# Nanobody substitutions against a sigma 54 modulation protein

The target is the sigma 54 modulation protein/S30EA ribosomal protein from Spirochaetales.

Target sequence: MTKNVSAVGFDFEKKQSDMIETKLKRIAYAEDLIVDFTMRVKYDKEYSFDATFNFRWGTQGHVTSRDYSFDAGLNKLMDTLDTKIKKEKDKIQDHTK

Starting nanobody, numbered sequentially: QWQLVESGGGLVQAGGSLRLSCTASGRVSNIYAMGWYRQTAGNEREWVAYIFNNGLTAYADSVKGRFTISRDNAKNTVYLQMNSLKPEDTAVYYCAALVAVSRTSTFQKLKESWGQGTPVTVSS

Every structure and outcome here is a computer prediction, with nothing measured in a lab.

## CDR3 and the target's first strand

Q: Is predicted binding diminished when the binder's phenylalanine 107 changes to glycine?

A: Yes, it is diminished. Phe107 nestles among the target's Val5, Phe12, Ser17, Ile20 and Glu21. Glycine has no side chain to cover this partly hydrophobic patch, which may be why the mutant cannot be placed reliably. The starting design remains the parent.

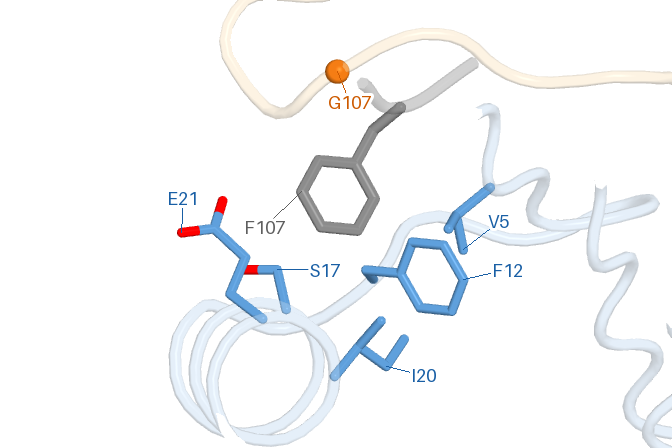
Phenylalanine 107 (gray) to glycine (orange), overlaid on the parent's pose, with target Val5, Phe12, Ser17, Ile20 and Glu21 (blue). In every panel, a dashed line is a polar contact in that particular model; some don't hold up in repeat predictions, and the text doesn't count them.

Q: How would modelled binding shift on changing glutamine 108 to tyrosine?

A: It would likely weaken. Gln108 pairs its backbone with target Val5 and Ala7 and hydrogen-bonds to Ser6. The mutant's placement is uncertain, but a rigid ring plausibly cannot reproduce the amide's bond.

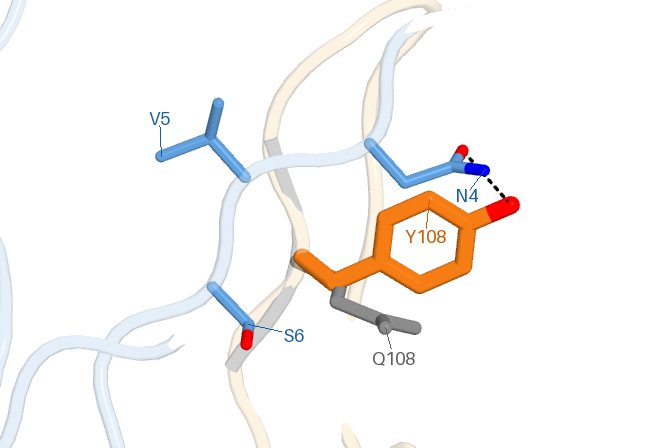
Glutamine 108 to tyrosine, beside target Asn4, Val5 and Ser6.

Q: Would the leucine 110 to glutamine mutant be preferred over the parent?

A: No, the parent is predicted to bind better. Leu110 rests against target Ser6 and Val8 while its backbone bonds to Ala7 and Gly9. The mutant finds no convincing position, perhaps because a polar amide is a poor partner for valine.

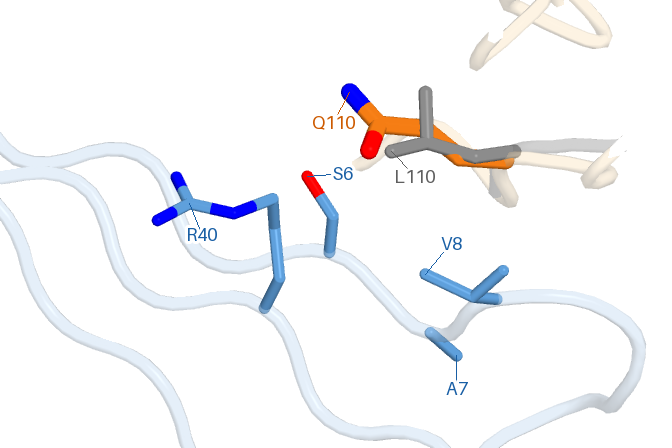
Leucine 110 to glutamine, overlaid on the parent's pose, with target Ser6, Ala7, Val8 and Arg40.

## CDR2 and the target's sheet

Q: Is changing threonine 57 to histidine expected to increase affinity?

A: Yes, a large increase is expected. Thr57 only grazes target Gln60, whereas His57 lies against it and hydrogen-bonds through both backbone and side chain. The longer polar side chain seems to close a gap. Elsewhere, binder Tyr32 gains hydrogen bonds to target Asn4 and Thr38, and binder Phe52 meets Thr38. This mutant becomes the parent.

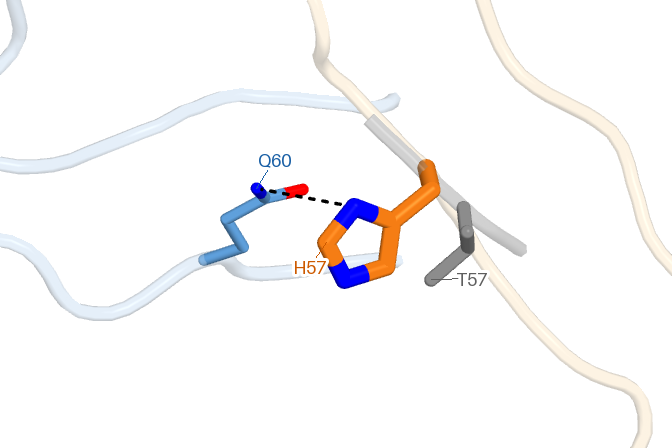
Threonine 57 to histidine, beside target Gln60.

Q: In the model, does changing phenylalanine 52 to tyrosine tighten or loosen the complex?

A: It tightens the complex. The ring still sits against target Thr38, Arg40 and Thr52, and a new hydrogen bond to Arg40 suggests that the added hydroxyl is responsible. Binder Thr106 also gains packing on target Val5, although binder Tyr32 and Gln108 let go of target Asn4. Tyr52 is carried forward.

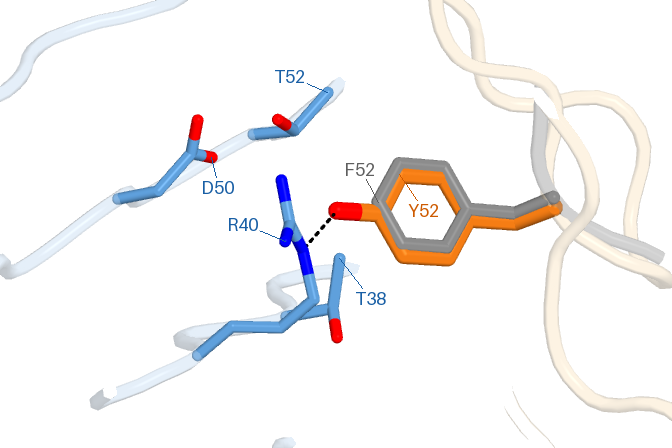
Phenylalanine 52 to tyrosine, with target Thr38, Arg40, Asp50 and Thr52.

Q: Should I expect leucine 56 to histidine to leave binding intact, or change it?

A: Expect a change, much for the worse. Leu56 fits among target Asp36, Thr52, Phe53, Asn54 and Gln60. Histidine trades that packing for a hydrogen bond to Asp36, and binder Tyr52 no longer rests on target Arg40 or Thr52. New contacts from binder Ala58 and Tyr59 apparently cannot compensate.

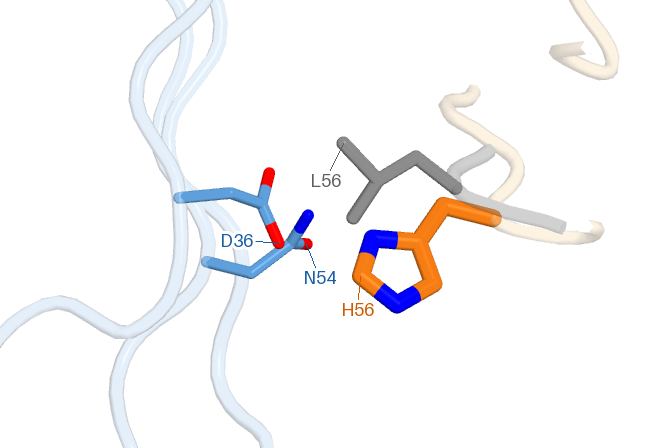
Leucine 56 to histidine, with the parent overlaid on the mutant's pose, near target Asp36 and Asn54.

## Around target Ser6, Gln60 and His62

Q: Is predicted binding diminished in the glutamine 108 to lysine mutant?

A: Yes, it is diminished. Lysine preserves the backbone pairing but hydrogen-bonds to target Asn4 instead of Ser6. Among other losses, binder Thr106 gives up its backbone bond to target Val5, so the longer, charged side chain may disturb the local fit.

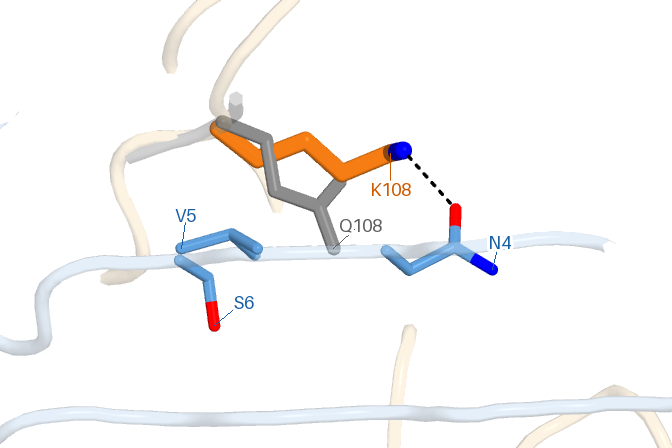
Glutamine 108 to lysine, beside target Asn4, Val5 and Ser6.

Q: How would modelled binding shift on changing leucine 56 to tyrosine?

A: It would likely weaken a great deal. Of leucine's target partners, tyrosine retains only Asp36 and Asn54. Next door, binder His57 loses its packing and side-chain bond with target Gln60, suggesting that the ring fits poorly and unsettles its neighbors.

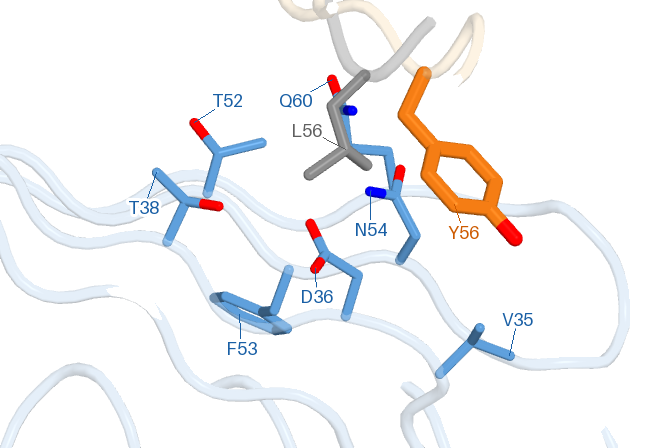
Leucine 56 to tyrosine, among target residues including Asp36, Thr52, Asn54 and Gln60.

Q: Would the alanine 58 to leucine mutant be preferred over the parent?

A: No, the parent is predicted to bind far better. Ala58 sets its small methyl group against target His62. With leucine, no dependable arrangement of the complex emerges, possibly because there is too little room.

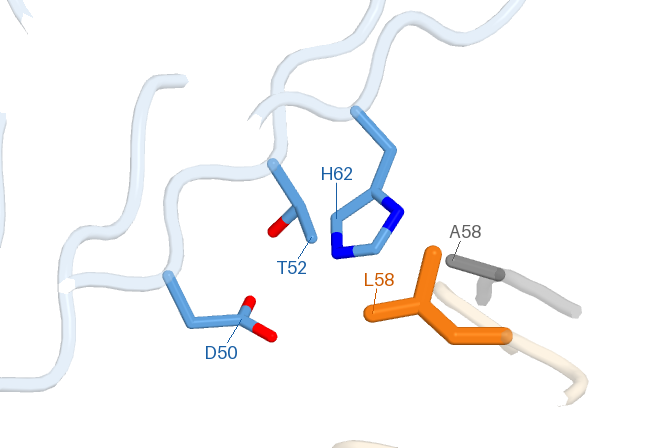
Alanine 58 to leucine, with target Asp50, Thr52 and His62.

Q: Is returning histidine 57 to threonine expected to increase affinity?

A: No, a decrease is expected. Threonine keeps the backbone bond to target Gln60 but loses histidine's packing and side-chain bond, and binder Leu56 slips away from target Asp36. This supports the idea that histidine's reach matters.

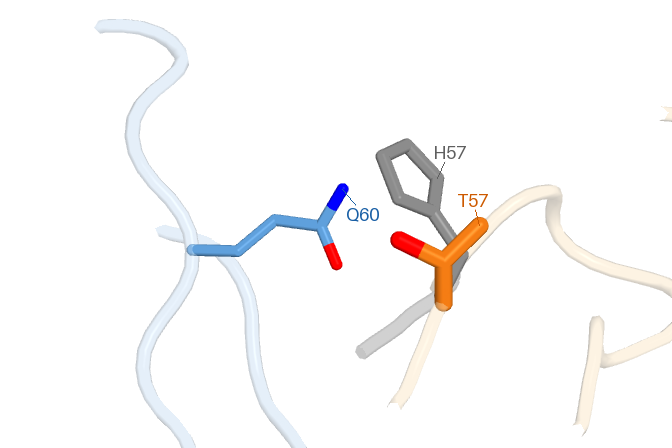
Histidine 57 to threonine, beside target Gln60.

Q: In the model, does changing leucine 56 to tryptophan tighten or loosen the complex?

A: It loosens the complex greatly. Tryptophan keeps most of leucine's target partners and adds a hydrogen bond to Asn54, but loses Asp36. Binder Tyr52 also loses its packing on target Arg40 and Thr52. Every ring tried at position 56 disturbs Tyr52, which suggests that leucine's shape lets both residues fit.

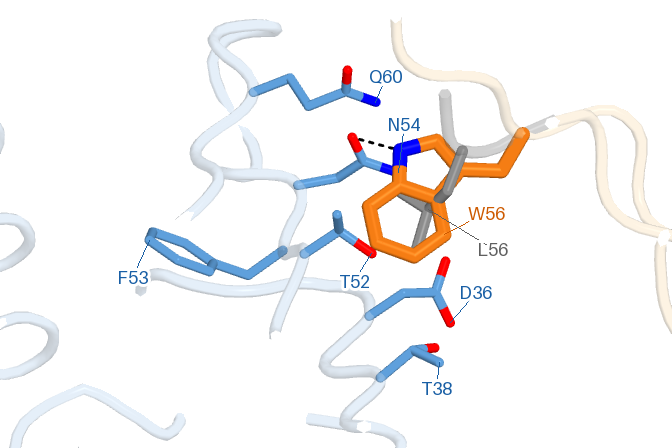
Leucine 56 to tryptophan, among target residues including Asp36, Thr52, Phe53 and Asn54.

## Target Arg40, Lys42 and the first strand

Q: Should I expect tyrosine 52 to aspartate to leave binding intact, or change it?

A: Expect a large change for the worse. Tyr52 both covers target Thr38, Arg40 and Thr52 and hydrogen-bonds to Arg40, whereas the mutant has no trustworthy placement. A negative charge apparently cannot replace the ring, even near an arginine.

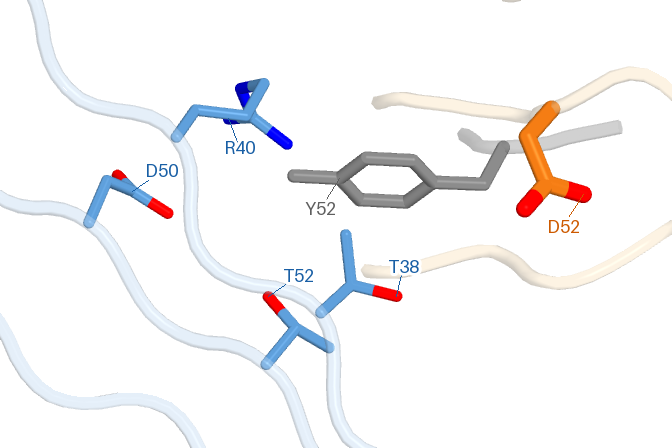
Tyrosine 52 to aspartate, with target Thr38, Arg40, Asp50 and Thr52.

Q: Is predicted binding diminished in the glutamate 112 to aspartate mutant?

A: Yes, it is diminished. The shorter acid keeps the salt bridge to target Lys42 and even adds contact with Val8. Binder Tyr52 loses its packing on target Arg40, but the contacts at position 112 do not explain the decline.

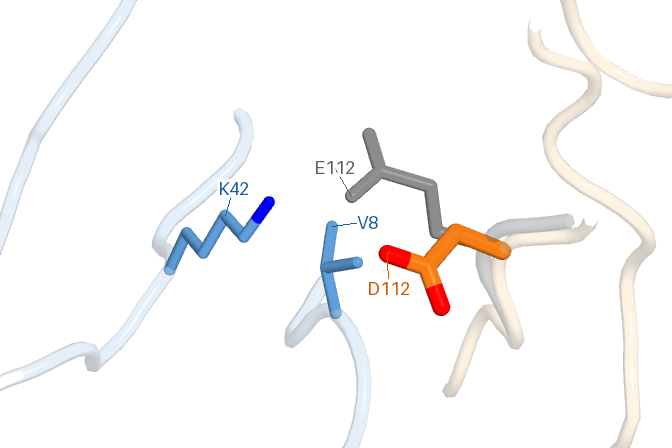
Glutamate 112 to aspartate, beside target Val8 and Lys42.

Q: How would modelled binding shift on changing leucine 110 to tyrosine?

A: It would likely weaken sharply. The model cannot settle where this mutant sits. A bulky ring may not fit over target Ser6 and Val8 while the backbone bonds to Ala7 and Gly9. Together with the glutamine result, this points to a need for a medium-sized, nonpolar side chain.

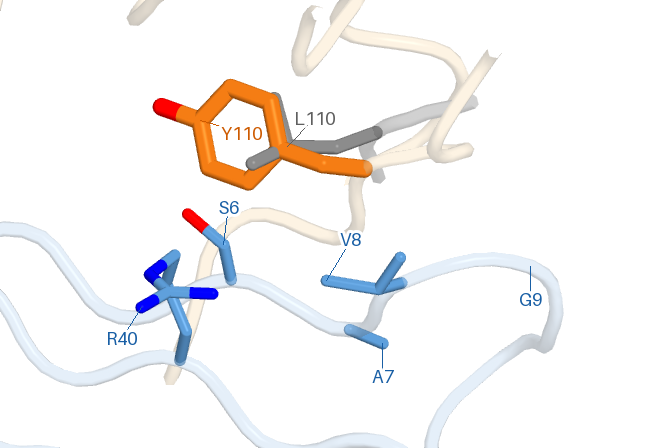
Leucine 110 to tyrosine, overlaid on the parent's pose, with target Ser6 through Gly9 and Arg40.

Q: Would the leucine 98 to glutamate mutant be preferred over the parent?

A: Yes, it is predicted to bind better. Leu98 in CDR3 touches target Val8 and Arg40. Glutamate keeps the Val8 contact and forms salt bridges with Arg40 and Lys42, so matching their positive charge probably explains the gain. This mutant becomes the parent.

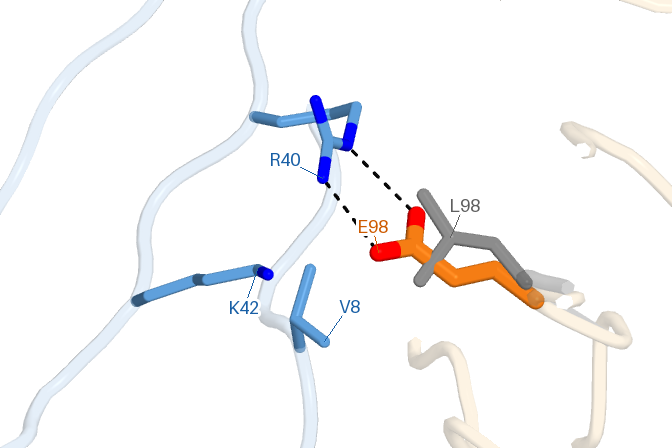
Leucine 98 to glutamate, with target Val8, Arg40 and Lys42.

Q: Is changing tyrosine 52 to asparagine expected to increase affinity?

A: No, a large decrease is expected. Asparagine merely brushes target Thr38 and loses tyrosine's hold on Arg40 and Thr52, while binder His57 drops a hydrogen bond to target Gln60. Like aspartate, it seems too short to span this surface.

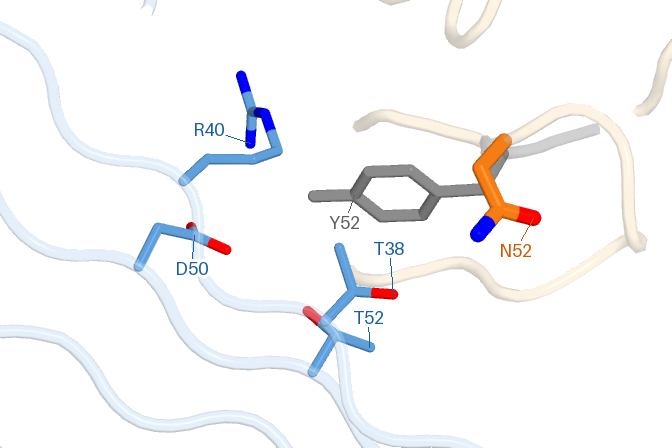
Tyrosine 52 to asparagine, with target Thr38, Arg40, Asp50 and Thr52.

Q: In the model, does changing glutamine 108 to arginine tighten or loosen the complex?

A: It loosens the complex considerably. Like lysine, arginine keeps the backbone pairing but bonds to target Asn4 instead of Ser6. Binder Tyr32 and Tyr52 lose their hydrogen bonds to target Thr38 and Arg40, and binder Glu98 loses its salt bridge to target Lys42. The disturbance appears to spread across the interface.

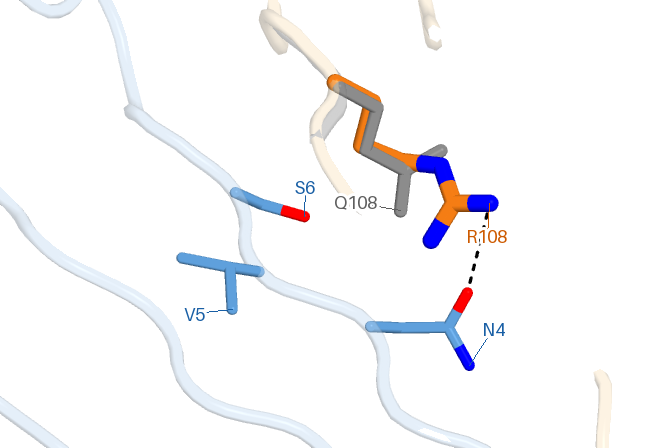
Glutamine 108 to arginine, beside target Asn4, Val5 and Ser6.

## The whole interface

The best design combines threonine 57 to histidine, phenylalanine 52 to tyrosine and leucine 98 to glutamate. It is predicted to bind far better than the starting nanobody, with a confidently modelled interface.

Final sequence: QWQLVESGGGLVQAGGSLRLSCTASGRVSNIYAMGWYRQTAGNEREWVAYIYNNGLHAYADSVKGRFTISRDNAKNTVYLQMNSLKPEDTAVYYCAAEVAVSRTSTFQKLKESWGQGTPVTVSS

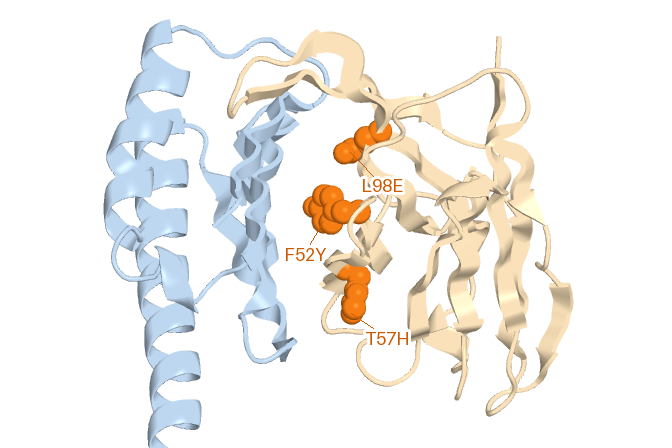
The final complex, with the target pale blue, the binder pale orange and the substituted side chains as orange spheres.

The predictions favor a CDR3 that pairs its backbone with the target's first strand. Along it, the binder does best with a large hydrophobic phenylalanine at 107, a neutral glutamine at 108 bonding to target Ser6, and a leucine at 110 over target Val8. Glutamates at binder positions 98 and 112 complement the basic patch of target Arg40 and Lys42.

In CDR2, they favor tyrosine at 52 for both packing and hydrogen bonding, a branched aliphatic leucine at 56, histidine at 57 to reach target Gln60, and a small alanine at 58.

They argue against rings at binder positions 56, 108 and 110, extra bulk at 58, a polar amide at 110, long positive side chains at 108, and shorter side chains at 52, 57, 107 and 112. In these models, a new polar contact tends to help only when the surrounding packing survives.